The target was a TIGR03067 domain-containing protein from Rhodanobacter.

Target sequence: MPHTHDTFAADASARDLAALQGTWEQVDFEENGVANPPDIHGAPGAITVIRGQHFEVRTIEGGLLLEGSFEIDASATPKAITWTDSMGSDAGKPLPAIYTLDGDRFVFIASDEGMPRPQVFRTTQGQTMRSFVRK

Starting nanobody, numbered sequentially along the chain: QVQLQESGGGLVQAGGSLRLSCAASGRTDSINEMAWFRQTPGKEREFVAAIDVKSDDTLYADSVKGRLTISRGNAKNTVSLQMNVLKPDDTAVYYCAAIVPERVGVQTYWGQGTQVTVSS

Backbone model:
Amino acid sequence: MPHTHDTFAADASARDLAALQGTWEQVDFEENGVANPPDIHGAPGAITVIRGQHFEVRTIEGGLLLEGSFEIDASATPKAITWTDSMGSDAGKPLPAIYTLDGDRFVFIASDEGMPRPQVFRTTQGQTMRSFVRK
Amino acid sequence: QVQLQESGGGLVQAGGSLRLSCAASGRTDSINEMAWFRQTPGKEREFVAAIDVKSDDTLYADSVKGRLTISRGNAKNTVSLQMNVLKPDDTAVYYCAAIVPERVGVQTYWGQGTQVTVSS
Repeated sequence: MPHTHDTFAADASARDLAALQGTWEQVDFEENGVANPPDIHGAPGAITVIRGQHFEVRTIEGGLLLEGSFEIDASATPKAITWTDSMGSDAGKPLPAIYTLDGDRFVFIASDEGMPRPQVFRTTQGQTMRSFVRK
Repeated sequence: QVQLQESGGGLVQAGGSLRLSCAASGRTDSINEMAWFRQTPGKEREFVAAIDVKSDDTLYADSVKGRLTISRGNAKNTVSLQMNVLKPDDTAVYYCAAIVPERVGVQTYWGQGTQVTVSS
């Protein structure tokens, strides 16, 4: 049976959602056009745990730093993800973003609430990009 | 969007004291913790001390306990490291760090470092 367009889009997002599950280590950070790597000299980085459509950011010792939810659309070009922190200064604000997911590498770039969704993986004012490797 | 500037480093004889200072600017209301790390050539950066900016709870590496003290400065988003009874092994570049949970993650911001040299 051929898939409809809606069924095909849902299949693609379900595959990427499954691939996102697990534990990720942040290895790169860029904000407002400025690269600022988090662990140049072995300083502790945070880990991100994805379960379902929920994320938690924790210290190496397991302390919770940040959590929230997300929705993806893997049929979009670029692939779209929208993050909503449940705590902190961005609590409740949908952050429109795009992502790439390639095996054990995950990268997203997000705009602040109310700004246009990014189209490229290079930040400008009001944008944040994070790069992860699977743990 | 957090900038850190250390000051107070220098040359001191063993047994002496120094006081390091670090001032944070930019988006400072998002800072969760401030900390001091140090690094000698050929070694990884090592933790020295941290302070939670809301609770003022502190944490120290075992190697510096009782000799080094982290505290909040008079100005908002300023921390100090009082260093007493200094040893040649304390010779290092000392870095200030700010830990900020923001926008789907966390970022550690670093200063440029200040050299402390303890002569015997």

All structures and binding outcomes here were predicted from modeled complexes, not measured.

The first mutant changed arginine 103 to tryptophan and tyrosine 109 to arginine, both in CDR3, and was predicted to impair binding. In the starting design, which served as the baseline, Arg103 formed salt bridges with the target's Glu31 and Asp112, packed against Leu95 and Thr128, and hydrogen bonded to Thr128. Tyr109 only grazed the target. The mutant had no reliable pose, but tryptophan could not have supplied those salt bridges.

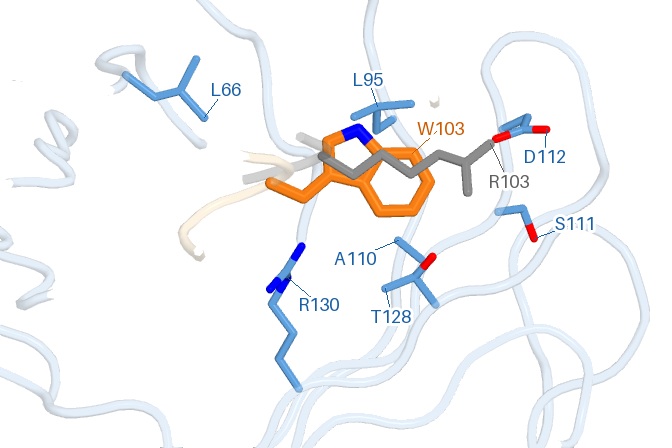
Arginine 103 to tryptophan near the target's Leu95, Asp112 and Thr128, with the old side chain gray, the new one orange and target residues blue. Each close-up shows one of several predicted models, with close polar atoms joined by dashes; the text goes by what most predictions agree on, which may be fewer bonds.

Changing glutamate 102 to valine, arginine 103 to tyrosine and valine 104 to leucine in CDR3 was predicted to destabilize the complex. Glu102 had sat near the target's like-charged Glu31, and Val104 against its aromatic Phe55, Trp83 and Phe108. Any relief of repulsion was perhaps outweighed by the other substitutions, though the placement was too uncertain to tell.

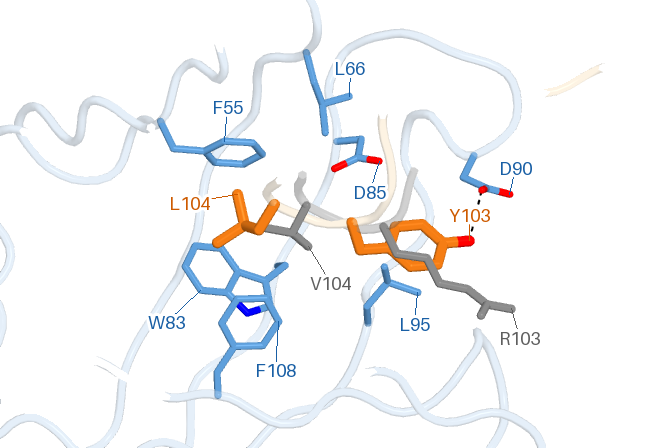
Arginine 103 to tyrosine and valine 104 to leucine, with the target's Phe55, Trp83 and Phe108.

Arginine 103 to leucine with valine 104 to asparagine was predicted to impair binding. No dependable pose emerged. The pair removed the charge facing the target's acids and put a polar amide where valine had met aromatic rings, and either could have been costly.

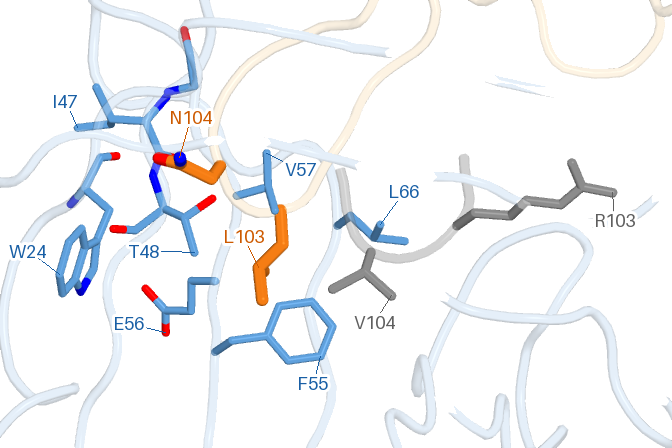
Arginine 103 to leucine and valine 104 to asparagine, overlaid on the baseline pose near the target's Phe55, Val57 and Leu66.

Aspartate 52 to leucine, in CDR2, left predicted binding essentially unchanged and was not kept. Neither side chain made lasting contact with the target, which probably explained the indifference.

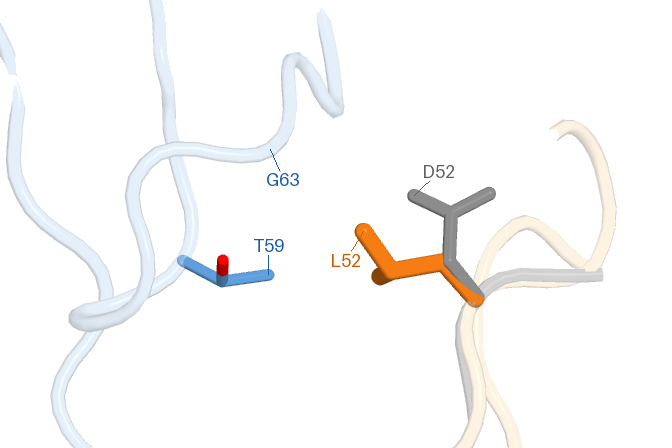
Aspartate 52 to leucine near the target's Thr59 and Gly63, with the old binder overlaid on the new pose.

The next mutant combined arginine 103 to alanine with valine 106 to methionine in CDR3, and the complex was predicted to be destabilized. Val106 had rested on the target's Val57 and Leu65. Methionine preserved that hydrophobic character, whereas alanine lacked arginine's reach and charge, but without a trustworthy pose their effects remained unclear.

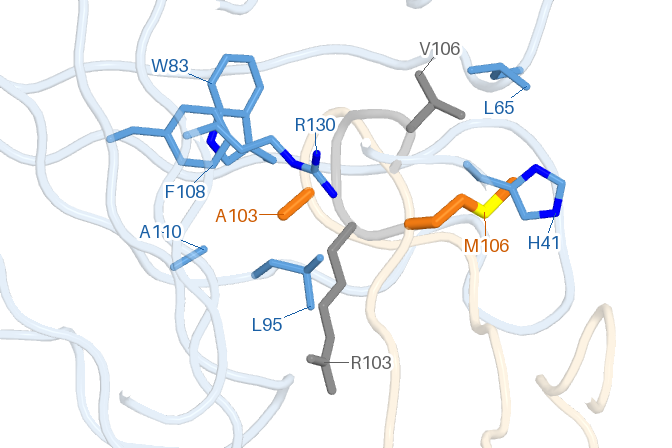
Arginine 103 to alanine and valine 106 to methionine, with the target's Leu65, Leu95 and Arg130.

For arginine 103 to glutamine plus valine 104 to methionine, the prediction was impaired binding. Glutamine could donate hydrogen bonds but not form salt bridges, and methionine was longer than the valine beside the target's aromatics. The model settled on no clear arrangement.

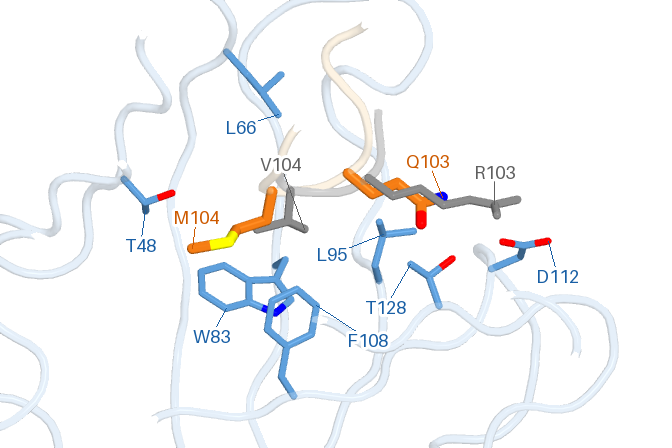
Arginine 103 to glutamine and valine 104 to methionine, with the target's Trp83, Phe108 and Asp112.

Glycine 105 to lysine, alone in CDR3, was predicted to destabilize the complex. The glycine had only brushed the target's Val57, Leu66 and Arg130. The mutant could not be placed reliably, suggesting that the loop needed glycine's flexibility or had little room there.

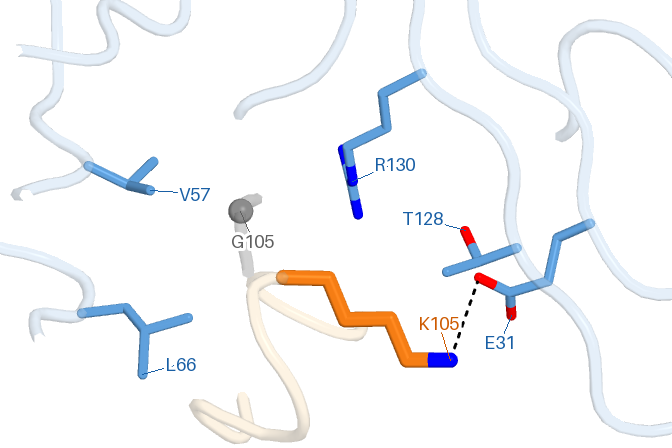
Glycine 105 to lysine, with the target's Val57, Leu66 and Arg130.

Glutamate 102 to tyrosine together with valine 106 to leucine was predicted to improve binding, and this mutant became the baseline. Where glutamate had brought a like charge to the target's Glu31, tyrosine packed against it and hydrogen bonded to it. Leu106 kept the target's Val57 and Leu65 and also reached Ala43. Both positions retained backbone hydrogen bonds to the target's Arg130. Elsewhere, the binder's Leu59 met Glu61, its Gln107 met Ile40, and its Arg103 bonded to the backbone of Gly126. Reduced repulsion and fuller packing were both plausible causes.

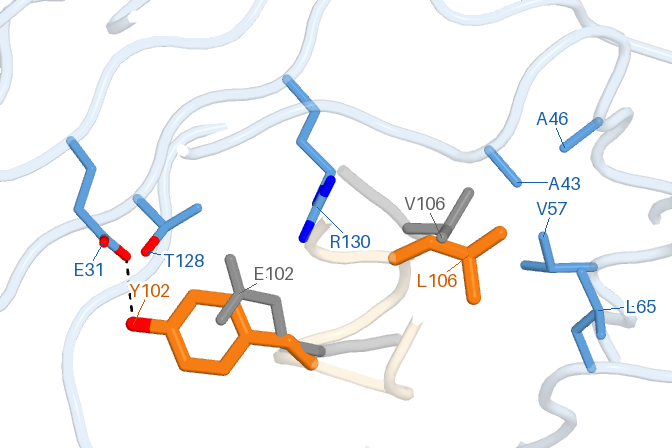
Glutamate 102 to tyrosine and valine 106 to leucine, with the target's Glu31, Ala43, Val57 and Leu65.

Asparagine 32 to leucine in CDR1, leucine 59 to isoleucine in CDR2 and glycine 105 to glutamate were together predicted to impair binding severely. Asn32 had hydrogen bonded to the backbone of the target's Leu65, which a leucine side chain could not do, and Leu59 had leaned on Glu61. No credible pose remained, and the earlier lysine result made position 105 a suspect.

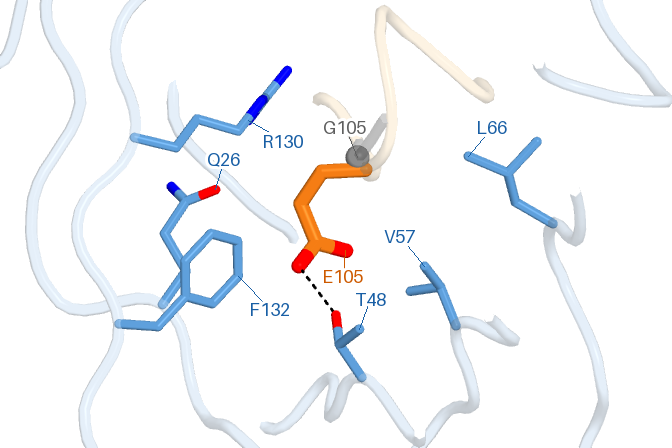
Glycine 105 to glutamate, with the target's Val57, Leu66 and Arg130.

A CDR3 mutant carrying valine 104 to tryptophan, glycine 105 to tryptophan and glutamine 107 to arginine was predicted to destabilize the complex greatly. Trp104 extended its packing to the target's Val57, Arg130 and Phe132, while Trp105 bonded to Asp39 and lay against His41, Ala46 and Arg130. However, the pose shifted, Tyr102 lost the target's Glu31, and position 107 lost Ile40. The bulky rings seemed to gain contacts by displacing the loop.

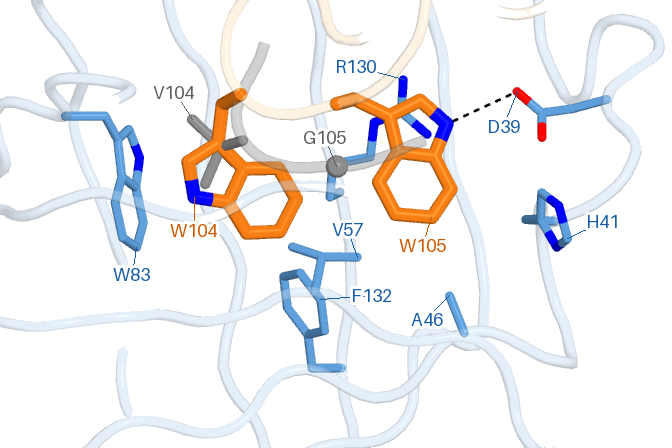
Valine 104 and glycine 105 each to tryptophan, with the target's Asp39, His41, Trp83 and Phe132.

With glycine 105 to phenylalanine, glutamine 107 to methionine and tyrosine 109 to phenylalanine, binding was predicted to be badly impaired. Phe105 reached the target's aromatic cluster, Met107 added Phe29 to its Ile40 contact, and Phe109 remained peripheral. Meanwhile, the binder's Pro101 lost Leu66, and Arg103 lost its hydrogen bonds to the target's Gly126 and Thr128. The added packing apparently did not compensate.

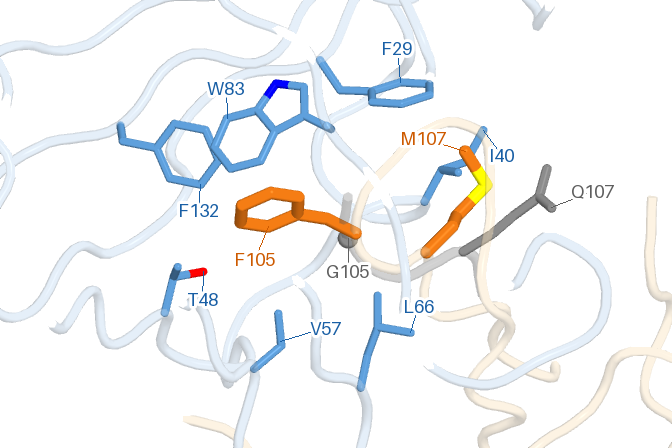
Glycine 105 to phenylalanine and glutamine 107 to methionine, with the target's Phe29, Ile40 and Trp83.

Isoleucine 99 to tyrosine, tyrosine 102 to arginine and valine 104 to arginine, all in CDR3, were predicted to destabilize the complex. In a shifted pose, position 99 moved from the target's Ala43 to Asp39, Ile40 and His41, and position 102 traded Glu31 for salt bridges with Asp90 and Asp112. Arg104 bonded to the target's Thr48 but put a charge among aromatics, a possible cost alongside Arg103's lost packing on Leu95.

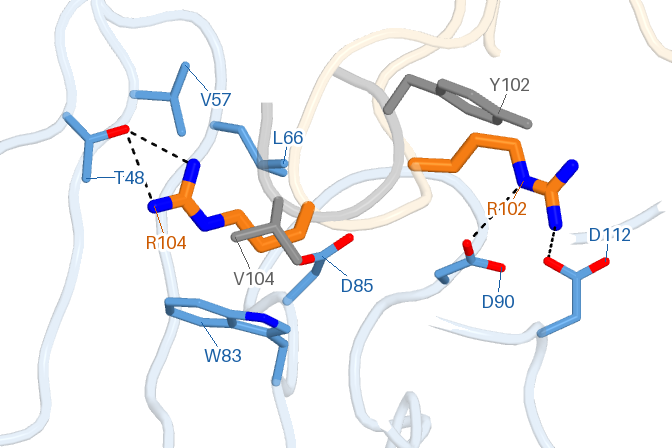
Tyrosine 102 and valine 104 each to arginine, with the target's Thr48, Trp83, Asp90 and Asp112.

A large impairment of binding was predicted for arginine 27 to tyrosine in CDR1, arginine 103 to tyrosine and glycine 105 to threonine. Arg27, initially paired with the target's Glu31, had no persistent contact in this baseline. That made the CDR3 substitutions likelier causes, although the pose was unresolved.

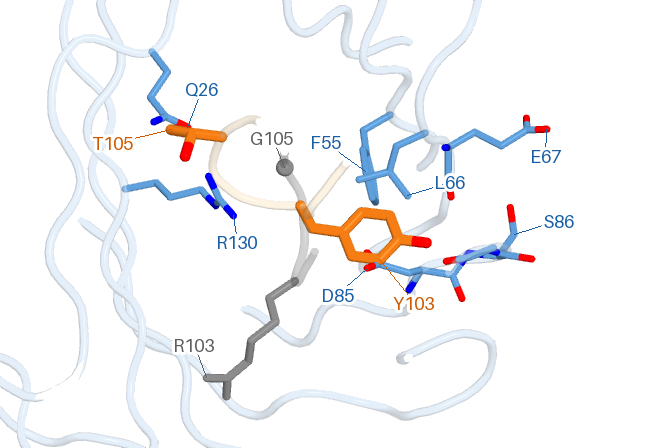
Arginine 103 to tyrosine and glycine 105 to threonine, overlaid on the baseline pose near the target's Leu66, Asp85 and Arg130.

Proline 101 to leucine, valine 104 to leucine and glycine 105 to aspartate were predicted to destabilize the complex sharply. Pro101, in CDR3, had nestled against the target's Leu66 and Gly88. Replacing both proline and glycine may have altered the loop's shape, but no firm pose was available to show it.

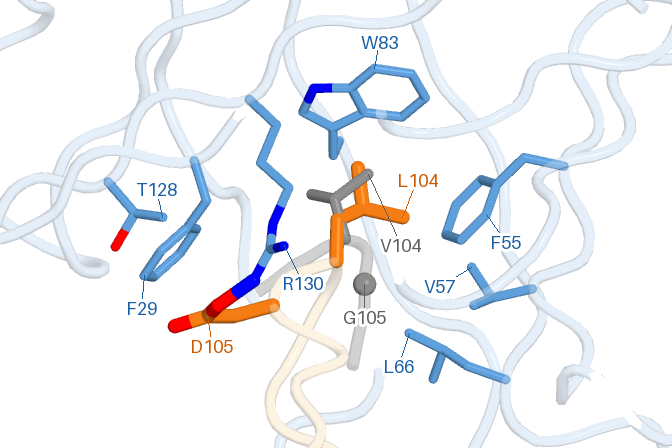
Valine 104 to leucine and glycine 105 to aspartate, with the target's Phe55, Trp83 and Arg130.

Valine 104 to glutamine by itself was predicted to impair binding greatly. Glutamine still touched the target's Phe55 and Trp83 and hydrogen bonded to Asp85, but lost Phe108. Next door, the binder's Arg103 lost its salt bridge to Glu31 and hydrogen bond to Thr128. A longer, polar side chain seemed to fit poorly and unsettle its neighbor.

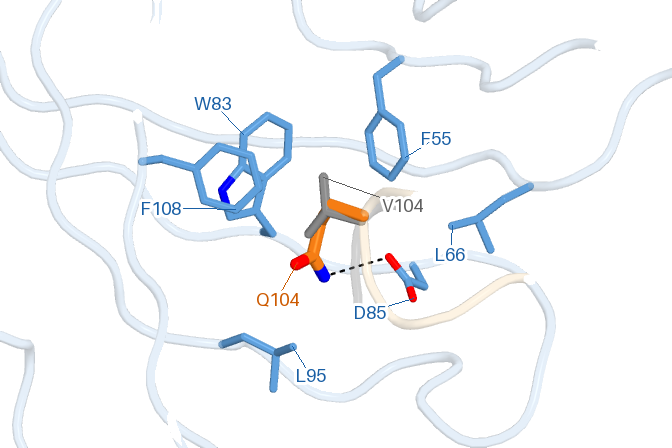
Valine 104 to glutamine, with the target's Phe55, Trp83, Asp85 and Phe108.

Combining lysine 54 to arginine in CDR2, tyrosine 102 to phenylalanine and arginine 103 to glutamate was predicted to destabilize the complex severely. Lys54 had merely skimmed the target's Met87. Phenylalanine lacked the hydroxyl for bonding to the target's Glu31, and glutamate reversed the charge facing Glu31 and Asp112. Repulsion was plausible, though the placement was unreliable.

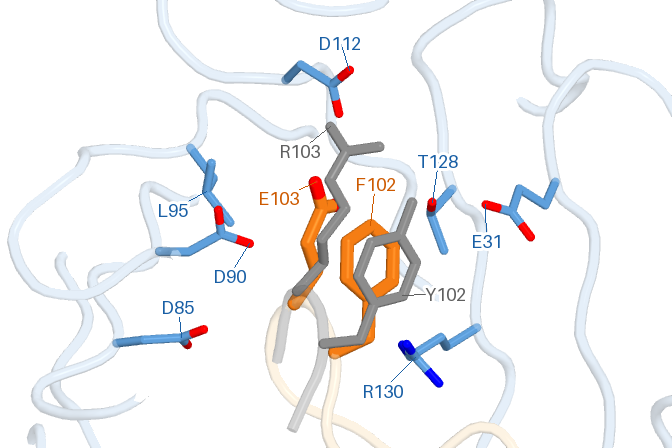
Tyrosine 102 to phenylalanine and arginine 103 to glutamate, with the target's Glu31, Asp112 and Arg130.

Aspartate 52 to leucine, leucine 59 to arginine and valine 104 to alanine were predicted to stabilize the complex, and all were carried into the baseline. Arg59 added a salt bridge to the target's Glu61 and packing on Thr59. Ala104 preserved valine's aromatic contacts and backbone bond to Asp85. Leu52 only grazed the target's Gly63 and Leu65, while the binder's Glu33 gained packing on Leu65. Since Leu52 had been neutral earlier, the new charge pair or the smaller residue at 104 seemed likelier contributors.

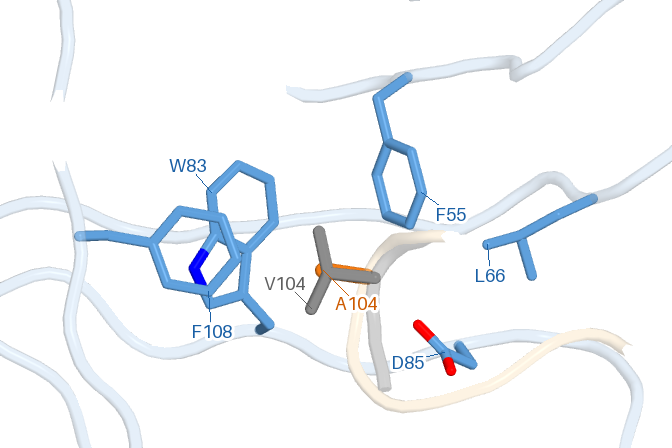
Valine 104 to alanine, with the target's Phe55, Trp83, Asp85 and Phe108.

Asparagine 32 to lysine, in CDR1, was predicted to improve binding and was kept. It exchanged a hydrogen bond to the backbone of the target's Leu65 for packing against that residue. Lysine's long aliphatic stem may have suited the leucine, but the contacts did not fully explain the gain.

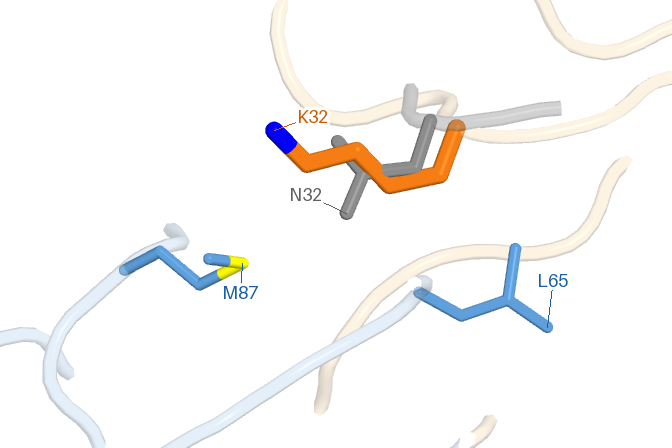
Asparagine 32 to lysine, with the target's Leu65 and Met87.

That mutant was the best overall, with a confidently modeled interface and predicted binding greatly improved over the start. It carried Lys32, Leu52, Arg59, Tyr102, Ala104 and Leu106.

Final sequence: QVQLQESGGGLVQAGGSLRLSCAASGRTDSIKEMAWFRQTPGKEREFVAAILVKSDDTRYADSVKGRLTISRGNAKNTVSLQMNVLKPDDTAVYYCAAIVPYRAGLQTYWGQGTQVTVSS

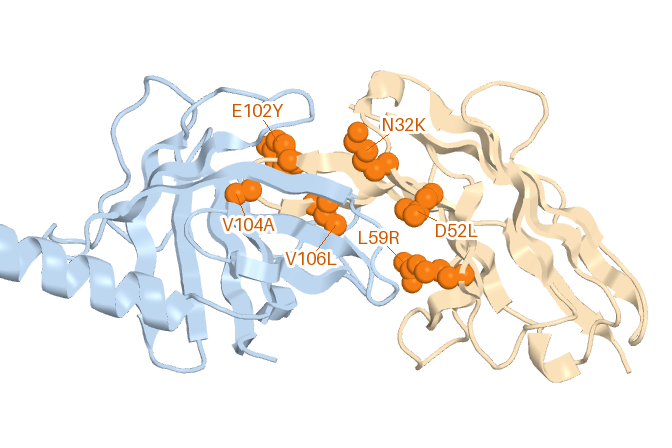
The final complex, with the target pale blue, the binder pale orange and side chains differing from the start as orange spheres.

The predictions favored an interface carried by CDR3, with arginine at 103 pairing with the target's Glu31 and Asp112. Every mutant replacing it fared worse, although each also carried other substitutions. They favored a small nonpolar residue at 104 against the target's Trp83 and Phe108, glycine at 105, tyrosine at 102 beside Glu31, and leucine at 106 on Ala43, Val57 and Leu65. Backbone hydrogen bonds from this stretch to the target's Asp85 and Arg130 persisted from start to finish.

Around that core, the preferred design placed Lys32 on the target's Leu65, Arg59 opposite Glu61, Pro101 on Leu66, and binder residues 107 to 110 along the target's Asp39 to Gly42 loop. The predictions argued against larger or polar residues at 104, any tested replacement of Gly105, acidic residues facing the target's Glu31, and extra bulk that gained packing at the expense of the polar contacts of Tyr102 and Arg103.